Side-chain replacements in a nanobody designed against NLR family CARD domain-containing protein 4

The target is isoform 4 of NLR family CARD domain-containing protein 4, from Boreoeutheria, possibly a single domain of it: MNFIKDNSRALIQRMGMTVIKQITDDLFVWNVLNREEVNIICCEKVEQDAARGIIHMILKKGSESCNLFLKSLKEWNYPLFQDLNGQSLLTA

The starting nanobody, numbered sequentially rather than by an antibody scheme, is: QVQLQESGGGLVQAGGSLRLSCAASGRTSGVFGMAWFRQTPGKEREFVAAINLISGSTLYADSVKGRLTISRGNAKNTVSLQMNVLKPDDTAVYYCAAKGRDGDDDYEYWGQGTQVTVSS

A model of the two together, with the target as the first chain:
């Protein structure tokens, strides 16, 4: 949860639309997101709005949902996760 | 409609291995997620593992991590559950489930189940 809160701005700017849609599909299969939420994210034309939407949804759902988002992010954009996680390690 | 058929269940000694398979038939073009659940008598159905059929991304229950592996089969819309180092607590009916493109928030297609019995 804190990782996503602390890095939300960078995630919004850097995830990319393809990654957002792949994560959305994983979270749907894993029962984190429902059909309506998936449709909302997939209808966004601007990738930053789609990224903001998915981040807002998972933060509202709690820490387990946030952990599953991170699991999916690692599979679809590991370089971004690694870069942001390295920043977090520097502040630990 | 999508029909799911599990196979590969049986009796095995503790520490042994089994491989379950599930094949989807019918209108499978809309299926993009499959999962395994299990149920012991008197308990609710318990999540075991799920896979995104498009990407191959997997999720496991904590109780089975490192011992059970879900994977896509070579045949279209087939998944396998490789079960290693089996324990008596793994004894259950194992159900294959599938998530459709137009379905609601939950798994909508279910197989009939296959019994796995792990003896001590």
């Amino acid at each position: 949860m804190n990782f996503i809160k602390d890095n939300s701005r960078a995630l919004i700017q850097r995830m990319g639309m393809t990654v957002i849609k792949q994560i959305t599909d994983d979270l749907f299969v894993w029962n984190v997101l429902n059909r309506e939420e998936v449709n909302i994210i997939c209808c966004e034309k601007v990738e930053q709005d789609a990224a903001r939407g998915i981040i807002h949804m998972i933060l509202k759902k709690g820490s387990e949902s946030c952990n599953l988002f991170l699991k999916s992010l690692k599979e679809w954009n590991y370089p971004l996760f690694q870069d942001l996680n390295g920043q977090s390690l520097l502040t630990a | 409609q999508v029909q799911l058929q599990e196979s590969g269940g049986g009796l095995v000694q503790a520490g042994g291995s089994l491989r379950l398979s599930c094949a989807a038939s019918g209108r499978t073009s809309g299926v993009f997620g499959m999962a395994w659940f299990r149920q012991t008598p008197g308990k609710e159905r318990e999540f075991v593992a799920a896979i995104n059929l498009i990407s191959g991304s997997t999720l496991y229950a904590d109780s089975v991590k490192g011992r059970l592996t879900i994977s896509r089969g070579n045949a279209k819309n087939t998944v396998s559950l490789q079960m290693n180092v089996l324990k008596p607590d793994d004894t259950a009916v194992y159900y294959c489930a599938a998530k459709g493109r137009d379905g609601d928030d939950d798994y909508e297609y279910w197989g009939q189940g296959t019994q796995v019995t792990v003896s001590s």

Every structure and outcome described here is a prediction, and none rests on a binding measurement.

The first design carries D106L in CDR3 and is less likely to bind than the starting nanobody, by the model. The binder's Asp106 forms a hydrogen bond with Asn31, in a loop of the target. A leucine side chain cannot make that bond, and the variant cannot be placed on the target with confidence. The polar contact may help to hold this arrangement together. The starting sequence remains the incumbent, meaning the best design so far.

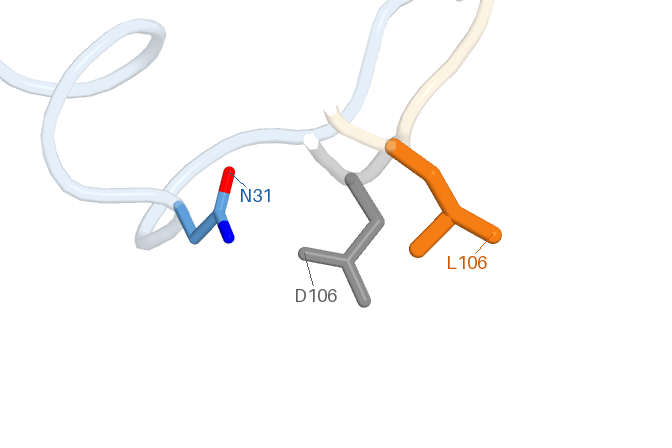
D106L near the target's Asn31, with the old side chain in gray, the new one in orange and target residues in blue. Throughout, dashed lines are the polar contacts of just the one model drawn; some don't hold up in repeat predictions, and the text doesn't count them.

With D105S, the neighbouring CDR3 replacement, the modelled likelihood of binding is about the same. Asp105 lies against the target's Asn34 and hydrogen-bonds to the backbone of Arg35. Serine keeps the Asn34 contact and bonds through its own backbone to the target's Asn31 instead, while the binder's Ser55 loses its hydrogen bond to the target's Asp26. These changes may roughly cancel or may each matter little. Asp105 is retained.

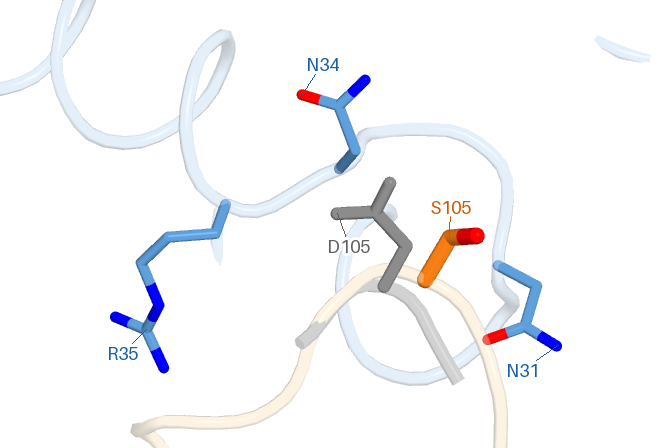
D105S with target residues Asn31, Asn34 and Arg35.

K99Y, also in CDR3, gives a design that the model finds more likely to bind. Lys99 rests against the target's Phe28 and hydrogen-bonds to its backbone and to Asn31. Tyrosine gives up both bonds and lies against Phe28 and Val29, adjacent nonpolar residues on a target helix. A broad aromatic ring plausibly covers this patch better than a flexible, charged chain.

The whole nanobody also shifts. Its Phe32 gains contact with the target's Asp25, Ala50 with Val29, and Ser55 with Glu75. In exchange, the binder's Asn52 leaves Val29, and Ser55 and Ser57 lose their hydrogen bonds to Asp26. The benefit may therefore come from the new orientation as well as from the ring. The K99Y design becomes the incumbent.

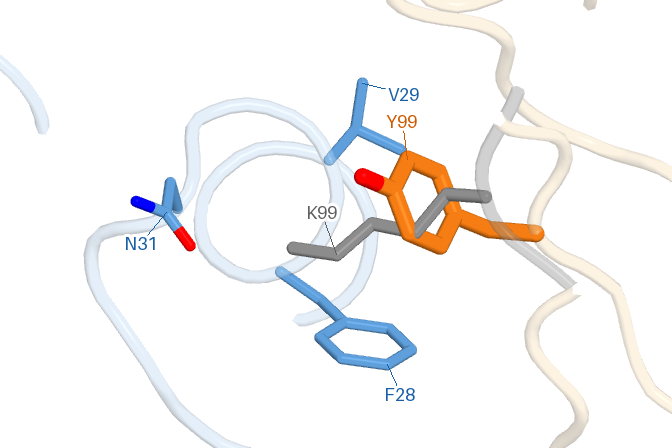
K99Y with target residues Phe28, Val29 and Asn31.

Introducing F32V into CDR1 makes the nanobody far less likely to bind, by the model. The binder's Phe32 lies across the target's Asp25 and Val29, one helical turn apart, and with valine the prediction yields no reliable complex. Valine is also hydrophobic, but it is short and branched, and it probably cannot fill the space that the phenyl ring occupies. Phe32 stays.

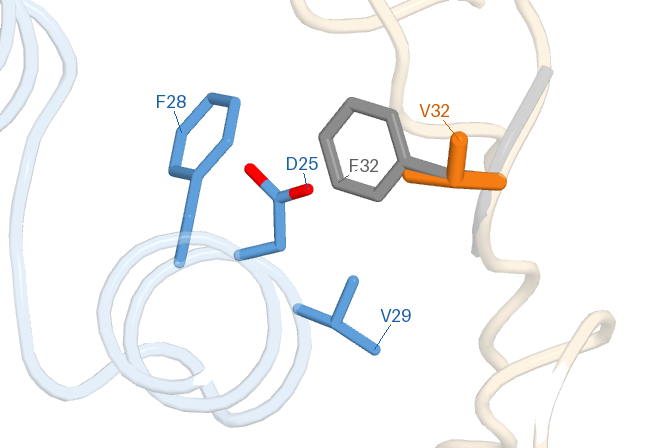
F32V, laid onto the earlier design's pose, with target residues Asp25, Phe28 and Val29.

The model rates the CDR3 replacement E108F as much less likely to bind than the incumbent. In the orientation adopted since K99Y, the binder's Glu108 forms a salt bridge with the target's Arg35. Phenylalanine removes the negative charge and adds a bulky ring, and the position of the nanobody becomes uncertain. Either change could be responsible, and the replacement is discarded.

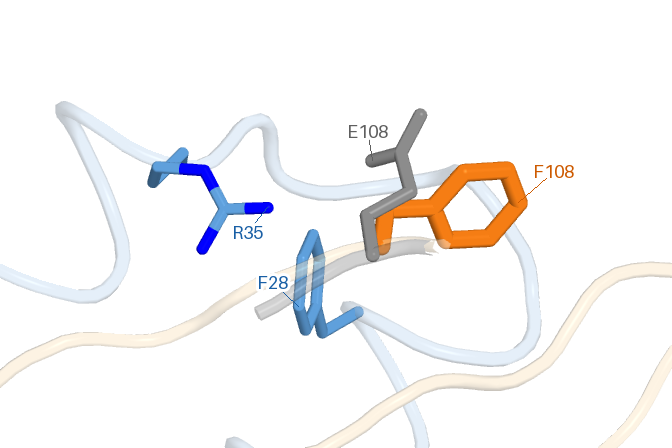
E108F, laid onto the earlier design's pose, with target residues Phe28 and Arg35.

E108L likewise leaves the design far less likely to bind in the model. The salt bridge to the target's Arg35 is again removed, and no dependable binding geometry emerges. Because leucine is closer to glutamate in size, ring bulk alone is an unlikely explanation for the previous result. The position appears to need a polar, preferably acidic, group, and Glu108 is kept.

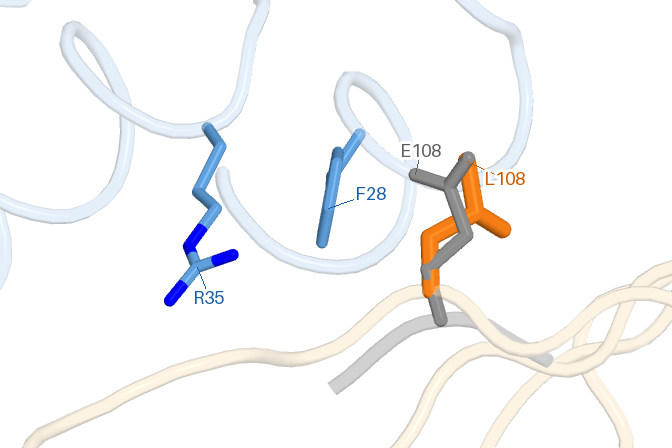
E108L with target residues Phe28 and Arg35.

D106L, now made on the Tyr99 background, is more likely to bind than the incumbent, by the model. Here Asp106 no longer bonds to the target's Asn31, and its contact is a hydrogen bond from its own backbone to Arg35, which does not require an acidic side chain. Leucine settles against the target's Phe28, Arg35 and Val38, where an aromatic ring, the aliphatic part of the arginine and a valine offer a nonpolar surface.

The same replacement was unfavorable in the starting nanobody, and the two backgrounds differ only by K99Y. The shift caused by that replacement seems to have freed position 106 from a polar role and brought it within reach of this surface. K99Y/D106L becomes the incumbent.

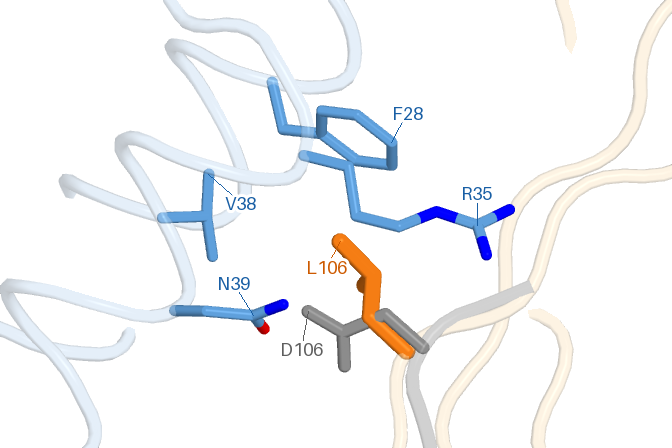
D106L with target residues Phe28, Arg35, Val38 and Asn39.

For F32Y, the modelled likelihood of binding falls sharply. The binder's Phe32 contacts the target's Asp25 and Val29, whereas the tyrosine variant finds no well-defined placement. The two side chains differ only by a hydroxyl, which may crowd the site or be buried without a suitable partner. Together with the valine result, this suggests a close fit around the phenyl ring, which is retained.

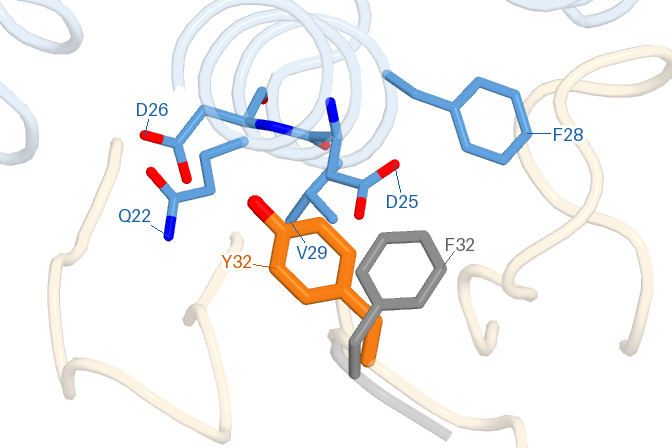
F32Y, laid onto the earlier design's pose, with target residues Gln22, Asp25, Asp26, Phe28 and Val29.

The L106K design is far less likely to bind, according to the model. Leu106 sits against the target's Phe28, Arg35 and Val38, and with lysine in its place the complex is no longer predicted with confidence. Lysine would bring a positive charge to a largely nonpolar patch, next to the positive Arg35. As aspartate also does less well than leucine in this orientation, the site appears to prefer an uncharged, hydrophobic side chain. Leu106 stays.

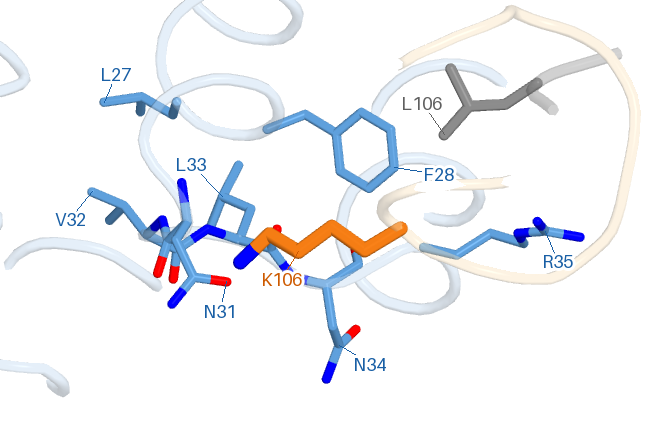
L106K, laid onto the earlier design's pose, with target residues Leu27, Phe28, Asn31, Val32, Leu33, Asn34 and Arg35.

In CDR2, I54G makes binding much less likely in the model. The binder's Ile54 only grazes the target's Trp76, and glycine makes no persistent contact. So small a loss does not explain so large an effect. One possibility is that glycine loosens the loop that presents Asn52 and Ser55 to the target. The incumbent keeps Ile54.

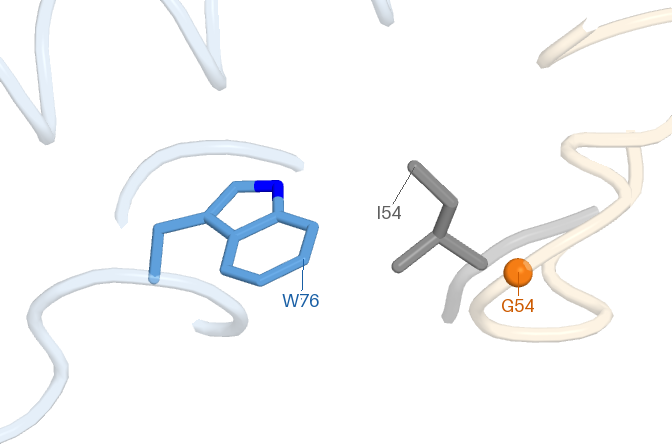
I54G with target residue Trp76.

With E108Q, the nanobody is less likely to bind, by the model, although the drop is smaller than those seen with phenylalanine or leucine on the earlier background. Glutamine keeps the shape and polarity of glutamate without its charge. The salt bridge to the target's Arg35 disappears, leaving only a glancing contact with Phe28. This comparison suggests that the charge itself contributes, and Glu108 is again retained.

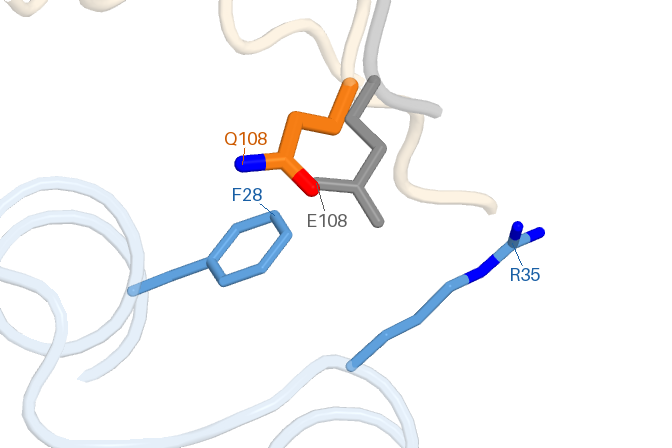
E108Q with target residues Phe28 and Arg35.

Y99L yields a design that the model considers far less likely to bind. The binder's Tyr99 covers the target's Phe28 and Val29, and the leucine variant has no trustworthy docked position. Hydrophobicity alone is apparently insufficient here. Tyrosine outperforms both lysine and leucine, which points to the reach and flat face of its ring, although a role for the hydroxyl is not excluded. Tyr99 remains.

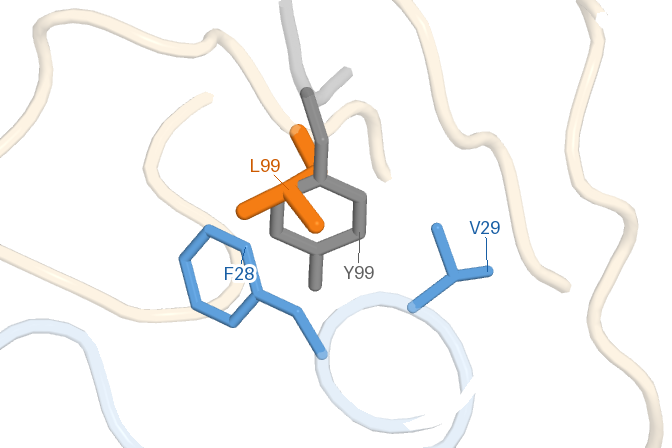
Y99L with target residues Phe28 and Val29.

The CDR3 replacement Y107G is more likely to bind than the incumbent, by the model. Tyr107, which hydrogen-bonded to the backbone of the target's Val29 in the starting complex, by now only brushes Arg35. Glycine makes no lasting contact, so the contacts do not account for the gain. Removing a large, little-used side chain may relieve crowding, or glycine may let the loop bend more comfortably beside Leu106. K99Y/D106L/Y107G becomes the incumbent.

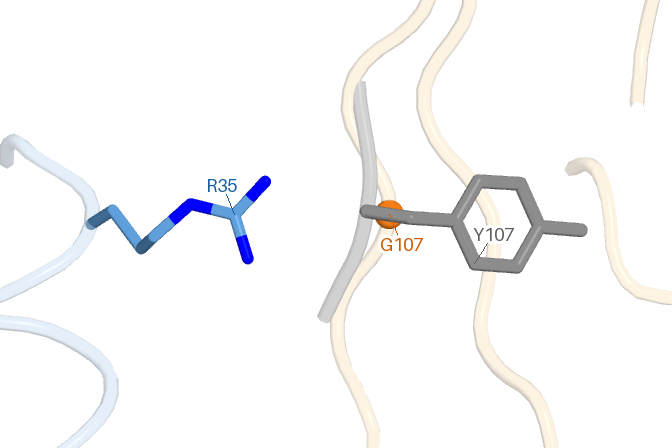
Y107G with target residue Arg35.

D105R leaves the modelled likelihood of binding essentially unchanged. In the present orientation, neither the binder's Asp105 nor the arginine replacing it holds a stable contact with the target. Tolerance of a charge reversal, along with the earlier tolerance of serine, suggests that this side chain contributes little. The incumbent keeps Asp105.

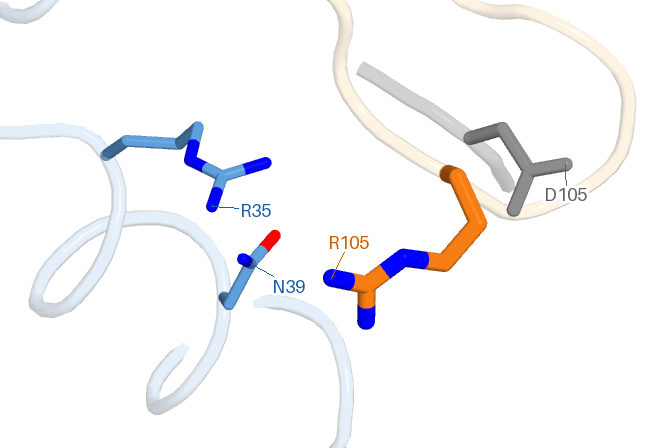
D105R with target residues Arg35 and Asn39.

Repeated on the Gly107 background, F32Y is again far less likely to bind in the model. This time the variant is placed on the target, and Tyr32 touches Asp25 and Val29 just as Phe32 does. The contacts therefore do not explain the penalty. A hydroxyl poorly accommodated at a tight site remains a plausible cause on both backgrounds, and Phe32 is kept.

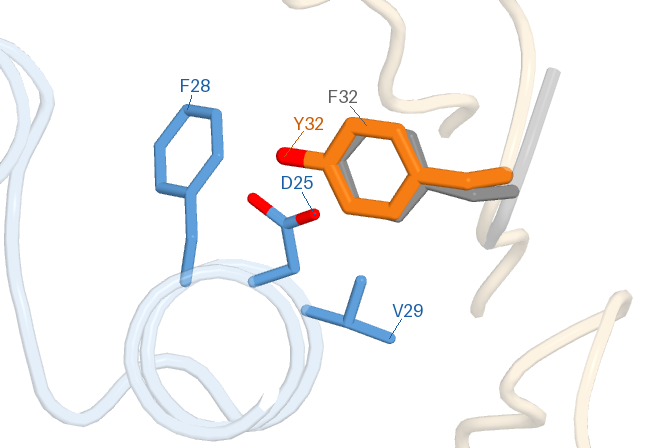
F32Y with target residues Asp25, Phe28 and Val29.

By the model, L59V in CDR2 is about as likely to bind as the incumbent. The binder's Leu59 rests against the target's Trp30 and Leu68, and valine keeps both contacts while adding Lys71. The binder's Ala50 and Ser57 also come against Trp30, and its Arg101 gains a nonpolar contact with the target's Asp25. These additions bring no clear advantage, and either aliphatic side chain seems adequate for this hydrophobic patch. Leu59 is retained.

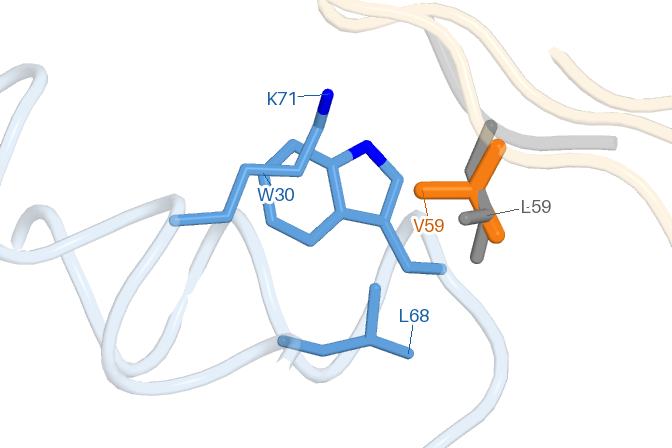
L59V with target residues Trp30, Leu68 and Lys71.

The best design overall is K99Y/D106L/Y107G, with all its replacements in CDR3. By the model it is far more likely to bind than the starting nanobody, and its interface is predicted with confidence. Its sequence is: QVQLQESGGGLVQAGGSLRLSCAASGRTSGVFGMAWFRQTPGKEREFVAAINLISGSTLYADSVKGRLTISRGNAKNTVSLQMNVLKPDDTAVYYCAAYGRDGDDLGEYWGQGTQVTVSS

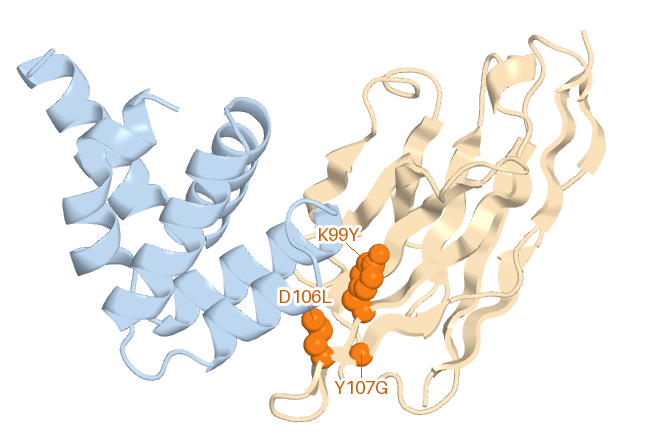
The whole final complex, with the target in pale blue, the binder in pale orange and the side chains that differ from the start as orange spheres.

For this target, the predictions favor nonpolar coverage of the helical surface around Phe28 and Val29. On the binder, this means phenylalanine at 32 against Asp25 and Val29, tyrosine at 99 against Phe28 and Val29, and, once Tyr99 is present, leucine at 106 against Phe28, Arg35 and Val38. Leucine or valine at 59 serves the adjoining Trp30 and Leu68 patch. Around this core, the binder's Arg101 forms a salt bridge with Asp25, Asn52 hydrogen-bonds to Asp26, the Thr58 backbone bonds to Lys71, Ser55 meets Glu75 and Trp76, and the framework residues Phe37 and Phe47 lie against Asn31, although none of these binder positions was varied.

The predictions also favor glutamate at 108, though its salt bridge to Arg35 is seen in intermediate designs and is not among the final contacts. Glycine is preferred to tyrosine at 107, and position 105 is permissive. The replacements predicted to be worth avoiding are valine or tyrosine at 32, glycine at 54, leucine at 99, lysine at 106, and uncharged residues at 108, especially hydrophobic ones.